Designing an antibody against ThiS

The target is ThiS, a bacterial sulfur carrier protein.

Target sequence: MTTVPITLNGDPAEVDPGITLAALLERLGIEPRRVVVEHNRRVLRAGDYEGAVLDAGDEVEIVQLVGGG

The site spans strand residues L8, D11 and I62, a helix carrying E26, R27 and L28, and the stretch from G29 to R34.

The binder is an antibody Fv, with heavy (HC) and light (LC) chains each numbered sequentially. Binder residues carry a chain label here, and unlabelled residues belong to the target.

Starting sequence: VH: EVQLVQSGAEVKKPGASVKVSCKASGYSIKFYKMYWVRQAPGQGLEWIGEINLLLGTINFNEKFKSRATLTVDTSTSTAYLELSSLRSEDTAVYYCARSDRGGYWGQGTLVTVSS VL: DIQMTQSPSSLSASVGDRVTITCKASQNVNTWLAWFQQKPGKAPKGLIRSASTLQSGVPSRFSGSGSGTDFTLTISSLQPEDFATYYCQQYYSSPLTFGQGTKVEIK

The predicted pose of the binder on its target:
């Protein structure tokens, strides 16, 4: 019912309260090991996503890794 | 509820072009990758390509790259596949699908290419 | 291109049987493998992602396993509604490729 606003790759988005980056990536259909995520201008690795909880006003940037498999 | 609704069946002559639409509702089309798959009669599934506005990428199966165009109109929440220089072997049902690994598919659009 | 080869191409089984379908990749695809079900005249439906993760709403009788090049879809107790063609698909590298399909028929 209630959602919280974030910025996702420069666009406004709404997410469930308390969602983690890991859960967000799963909802978007994105394999964690194929991307790099910046959360509030901090670069995170795939192992960090479970612990990264999103709050209202957070900035999230997801960038596809090049050349990695 | 998430829905992908495709345009109706088309009959084309060889050498023509076809543009299949896929209207998305129940989610924001700019956040999810959209990909296109086709299935010739009695055959398996063949990936054509994908467009991902979130990541700013478009990727094609090389087989289609010279003839296929993928676009999205975010104002109408509609994705498009255009395929040019049609041949009889392009006769197939064309599907759009959302990137959550095939959780949501359009109903399919039959394109028949015959002389 | 990564080729995906399914075995068998078709099978007949009775309700209640355990059904196993295999999928072999020509190159390592890690766990980036999905399984789909398609019934005649219908769009495919996602069953499994990431080799072993069930999609939402998929019955627990479906399971997936494997990594690298060898993958298995298992239906633990076949039901009448499981008549379909099953496809594996790798999404490790472009172009994304599907197996040729396995048609499951009831005896």
């Amino acid at each position: 019912m209630t959602t919280v606003p974030i910025t996702l790759n420069g666009d406004p988005a709404e997410v469930d309260p308390g969602i983690t980056l890991a859960a967000l990536l799963e909802r978007l259909g994105i394999e964690p090991r194929r991307v790099v995520v910046e959360h509030n201008r901090r670069v995170l690795r795939a192992g960090d996503y479970e612990g990264a909880v999103l709050d209202a006003g957070d900035e999230v940037e997801i960038v596809q890794l090049v050349g990695g498999g | 509820e998430v829905q992908l609704v495709q345009s109706g069946a088309e009959v084309k002559k060889p050498g023509a072009s076809v543009k299949v639409s896929c209207k998305a509702s129940g989610y924001s089309i700019k956040f999810y990758k959209m990909y296109w798959v086709r299935q010739a009669p009695g055959q398996g599934l063949e990936w054509i390509g994908e467009i991902n506005l979130l990541l700013g990428t478009i990727n094609f199966n090389e087989k289609f790259k010279s003839r296929a165009t993928l676009t999205v109109d975010t104002s109408t929440s509609t994705a498009y596949l255009e395929l040019s220089s049609l041949r009889s072997e392009d006769t197939a049902v064309y599907y759009c699908a959302r990137s959550d690994r095939g959780g949501y598919w359009g109903q399919g659009t039959l394109v028949t290419v015959s002389s | 291109d990564i080729q995906m080869t399914q075995s068998p191409s078709s099978l007949s089984a009775s309700v209640g049987d355990r059904v196993t379908i295999t999928c072999k990749a020509s190159q390592n695809v890690n766990t980036w493998l999905a399984w789909f079900q398609q019934k005649p005249g219908k769009a495919p439906k996602g069953l499994i992602r990431s080799a072993s993760t069930l999609q939402s709403g998929v019955p627990s009788r479906f399971s997936g396993s494997g990594s690298g090049t060898d993958f298995t879809l298992t239906i633990s107790s076949l039901q009448p509604e499981d008549f379909a063609t099953y496809y594996c698909q790798q999404y490790y590298s472009s172009p994304l490729t599907f197996g040729q399909g396995t048609k499951v028929e009831i005896k």

All structures and outcomes are computed, with no experiment behind them. Each step is compared with the working design, the best so far, and its swaps are kept only if they improve on it.

Problem 1. Is Y to L at HC position 32 predicted to harm or help the complex?

Solution. Harm. HC Y32 rests against L28, and with leucine the binder has no reliable placement. This lone swap suggests that the broad aromatic ring matters.

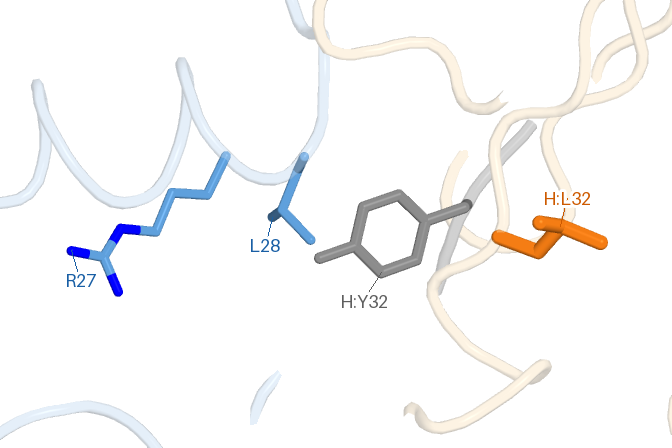
HC Y to L at position 32 near R27 and L28, with the old side chain gray, the new orange and the target blue. Dashes in these pictures mark polar contacts in a single prediction; the text follows the consensus of the predictions, so the two can differ.

Problem 2. What is the predicted verdict on three HC swaps: F to D at position 31, L to Y at 54 and R to P at 101?

Solution. A hindrance. HC F31 covers L8, D11 and A13, HC L54 meets L8 and N9, and HC R101 grazes G29. The variant's position is uncertain. Aspartate may be repelled by D11, though no swap is isolated.

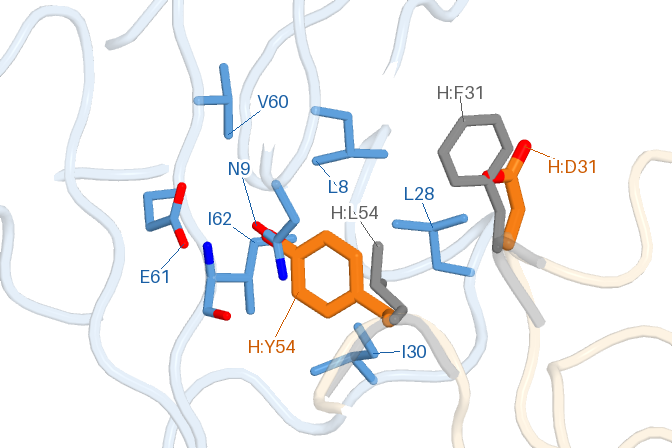
HC F to D at position 31 and L to Y at 54, overlaid on the earlier pose near L8, N9 and I62.

Problem 3. What do L to S at HC position 55, S to T at HC 99 and R to K at LC 49 do to the modelled interaction?

Solution. They loosen it, and no dependable arrangement emerges. HC S99 only brushes L28 and G29. Likelier costs are losing HC L55's nonpolar contact with I62 or disturbing LC R49's salt bridge to E26.

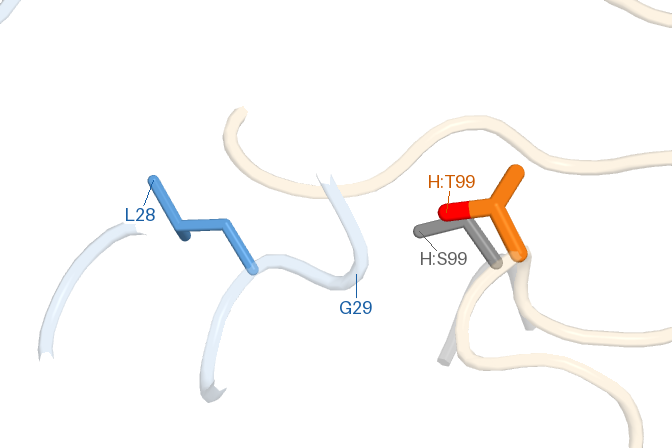
HC S to T at position 99, overlaid on the earlier pose near L28 and G29.

Problem 4. Are L to A at HC position 54 and T to Y at HC 57 expected to harm or help?

Solution. Harm, with the docking left uncertain. Alanine may be too short to cover L8, and tyrosine may crowd Q64, which HC T57 just reaches.

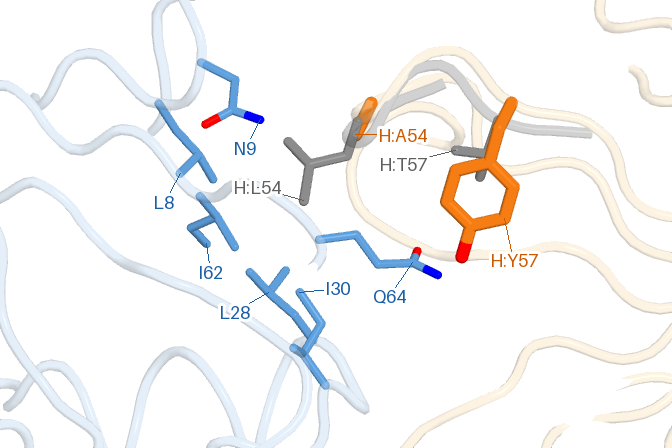
HC L to A at position 54 and T to Y at 57, overlaid on the earlier pose near L8, N9 and Q64.

Problem 5. Are L to R at HC position 55, D to E at HC 100 and S to G at LC 93 a predicted help or hindrance?

Solution. A hindrance, again without a trustworthy complex. HC D100 skims R27 and LC S93 has no stable partner, so suspicion falls on placing charged arginine against nonpolar I62.

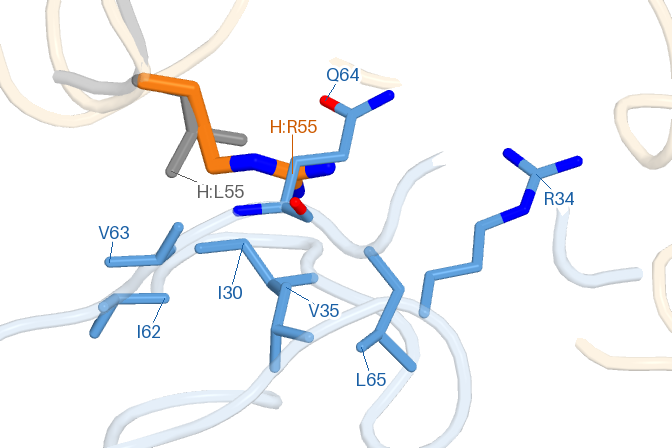
HC L to R at position 55, overlaid on the earlier pose near I30, V35 and I62.

Problem 6. How do S to A at HC position 99 and R to Y at HC 101 affect predicted binding?

Solution. They tighten it, and both enter the working design. HC Y101 settles against G29, which arginine only grazed, while HC A99 lightly meets R27, L28 and G29. Glycine's exposed backbone plausibly suits a flat ring, but the credit is shared.

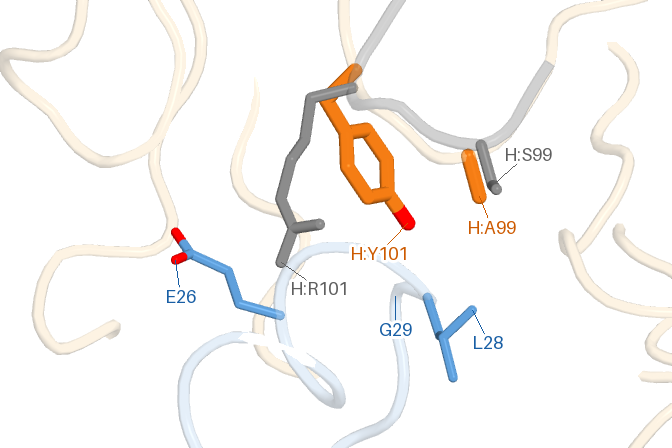
HC R to Y at position 101 and S to A at 99 near E26, L28 and G29, with the old binder overlaid on the new pose.

Problem 7. Is N to I at HC position 52 harmful or helpful to the modelled complex?

Solution. Helpful, so it stays. Either residue only brushes I30, but HC K33 gains a backbone-to-backbone hydrogen bond with L28. A nonpolar neighbor for I30 may help the HC loops seat.

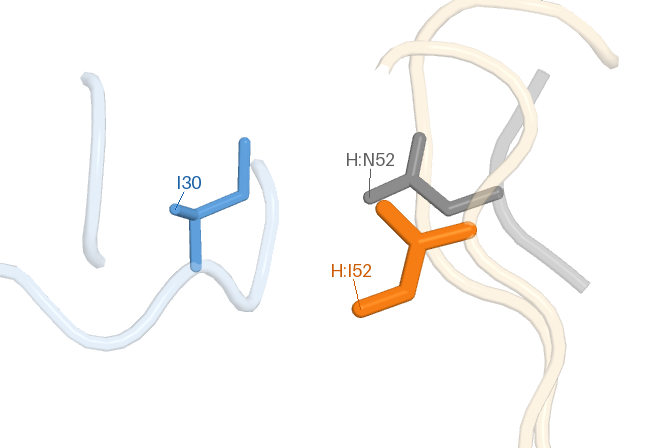
HC N to I at position 52 beside I30.

Problem 8. What is the computed verdict on T to I at HC position 57 with Y to V at LC 92?

Solution. A hindrance. HC 57 still meets Q64, but LC 92 trades its hydrogen bond and packing with R33 for a faint touch on E31. HC F31 gains P12, while HC L54 loses its hydrogen bond to N9 and HC L55 leaves V35. Those HC losses may be what costs.

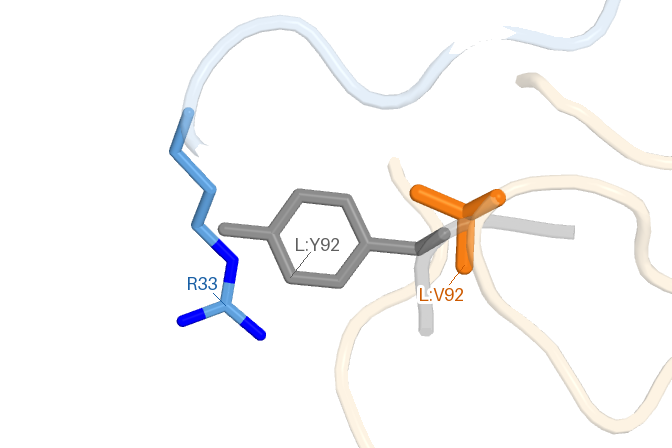
LC Y to V at position 92 beside R33.

Problem 9. What do L to V at HC position 55 and Y to L at LC 92 do to the predicted interaction?

Solution. They tighten it, and both are kept. HC V55 holds I62 but gives up I30 and V35, and LC L92 leaves R33 to graze E31. HC A99 now presses on L28, yet the contacts do not readily explain the gain. The R33 bond appears dispensable.

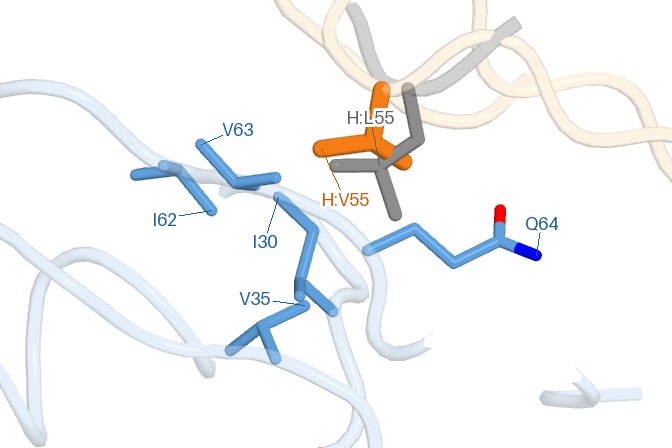
HC L to V at position 55 near I30, V35 and I62.

Problem 10. Are V to L at HC position 55, G to K at HC 103 and S to P at LC 93 predicted to harm or help?

Solution. Help, and all three carry forward. HC L55 regains I30 and V35, LC P93 lies more firmly against E31, and HC K103 finds no lasting partner. HC Y101 moves from G29 to E26 and R27. The added packing seems to outweigh HC R98 nearing like-charged R27, HC T57 easing off Q64 and LC W32 leaving I30.

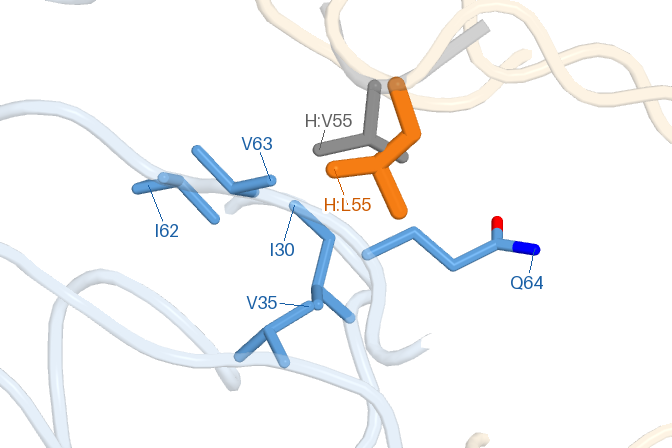
HC V to L at position 55 near I30, V35 and I62.

Problem 11. Are T to L at HC position 57 and Y to L at HC 101 an expected help or hindrance?

Solution. A large hindrance. HC 57 remains marginal near Q64, but HC L101 loses the ring's hold on E26 and R27. Hydrogen bonds from HC L54 to N9 and HC D100 to R27 vanish, as does LC L92's contact with E26. The ring may brace this region.

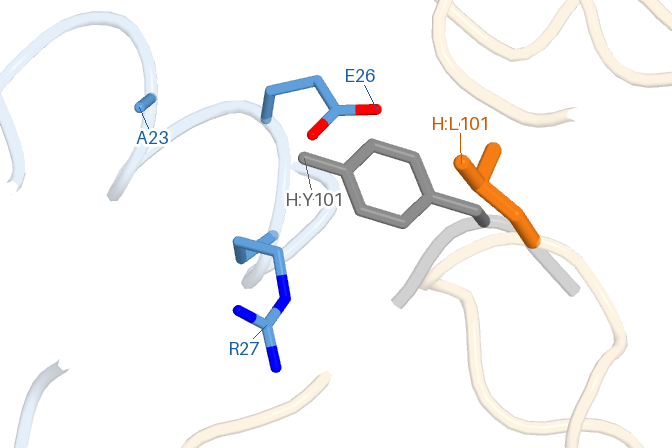
HC Y to L at position 101 near A23, E26 and R27.

Problem 12. How do L to I at HC position 54 and L to M at HC 55 change the modelled interaction?

Solution. They loosen it sharply. HC M55 keeps I30, V35 and I62 and adds Q64. HC I54 still meets L8 and N9 but loses the backbone hydrogen bond to N9, perhaps because branching near the backbone shifts the loop.

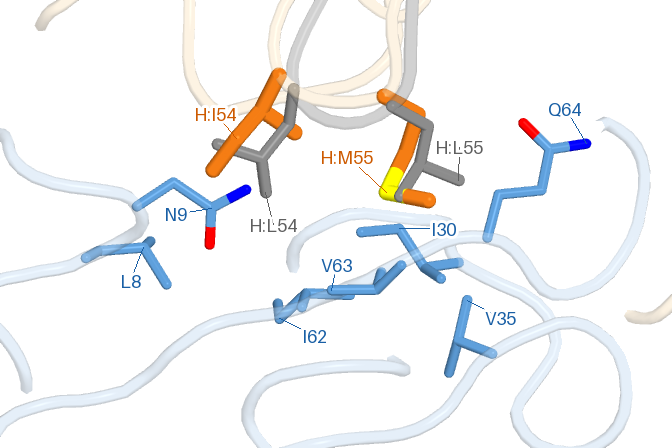
HC L to I at position 54 and L to M at 55 near L8, N9, V35 and I62.

Problem 13. Are L to K at HC position 54 and P to S at LC 93 harmful or helpful to predicted binding?

Solution. Very harmful, leaving no credible placement. Lysine brings charge toward nonpolar L8, and serine removes the ring that lay against E31. Either could contribute.

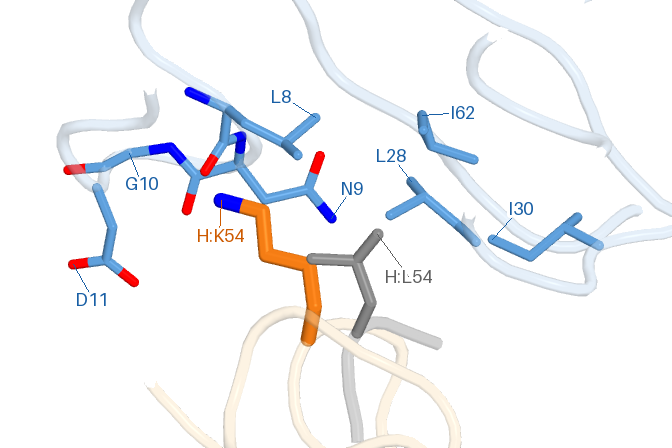
HC L to K at position 54, overlaid on the earlier pose near L8, N9 and I30.

Problem 14. What is the predicted verdict on F to Y at HC position 31, I to N at HC 52 and P to S at LC 93?

Solution. A severe hindrance, and the binder's position becomes doubtful. The swaps undo step 7's gain near I30, remove the proline beside E31 and add a hydroxyl to the ring covering L8 and D11 to A13. The hydroxyl's own effect is unknown.

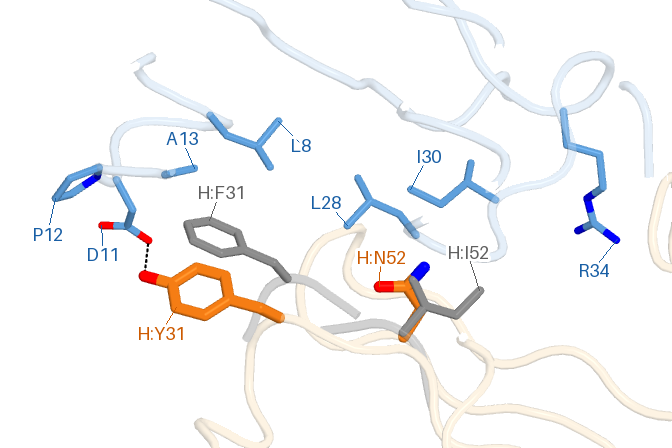
HC F to Y at position 31 and I to N at 52 near L8, D11, A13 and I30.

Problem 15. What do N to Y at HC position 59 and A to I at HC 99 do to the computed interaction?

Solution. They loosen it greatly. HC Y59 hydrogen-bonds to R34 and Q64, where asparagine just reached R34, but HC 99 shifts from L28 to G29. HC L55 loses V35, HC D100 its backbone bond to R27, and LC L92 its contact with E26. Isoleucine may wedge the surfaces apart.

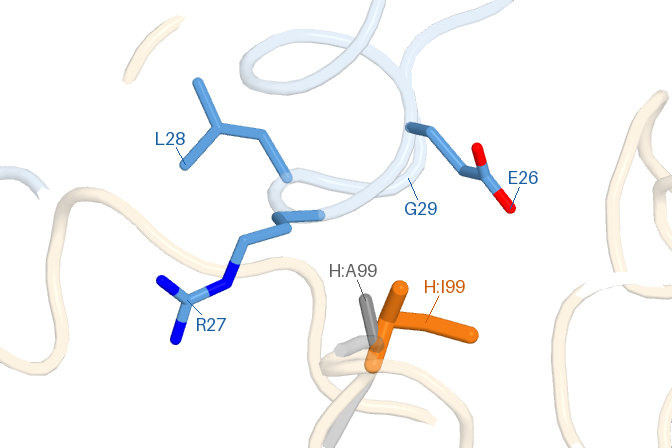
HC A to I at position 99 near R27, L28 and G29.

The best design comes from step 10, with a confidently modelled interface predicted to be far better than the start. It carries HC I52, A99, Y101 and K103, and LC L92 and P93.

Final sequence: VH: EVQLVQSGAEVKKPGASVKVSCKASGYSIKFYKMYWVRQAPGQGLEWIGEIILLLGTINFNEKFKSRATLTVDTSTSTAYLELSSLRSEDTAVYYCARADYGKYWGQGTLVTVSS VL: DIQMTQSPSSLSASVGDRVTITCKASQNVNTWLAWFQQKPGKAPKGLIRSASTLQSGVPSRFSGSGSGTDFTLTISSLQPEDFATYYCQQYLPSPLTFGQGTKVEIK

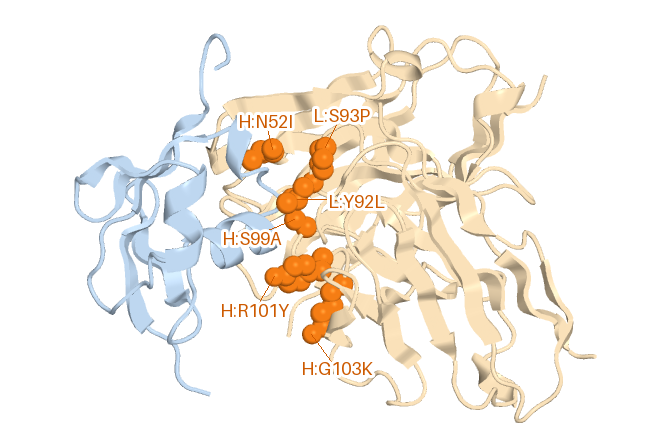
The final complex, with ThiS pale blue, the binder pale orange and side chains differing from the start as orange spheres.

The predictions favor aromatic rings at HC 31 over L8 and at HC 32 and 101 against the helix. They favor leucine at HC 54 beside L8 and N9, leucine or valine at HC 55 against I62, isoleucine at HC 52, and small alanine at HC 99 against L28. LC L92 and P93 cover the stretch around E31.

Polar partners complete the modelled fit: HC K30 pairs with D11, HC D100 with R27, and LC S50 and Y91 with E26, while HC K33 bonds to the backbone of L28 and G29.

The predictions disfavor losing those rings, charge at HC 54 or 55, and extra bulk at HC 57 or 99, though most of that evidence comes from combined swaps.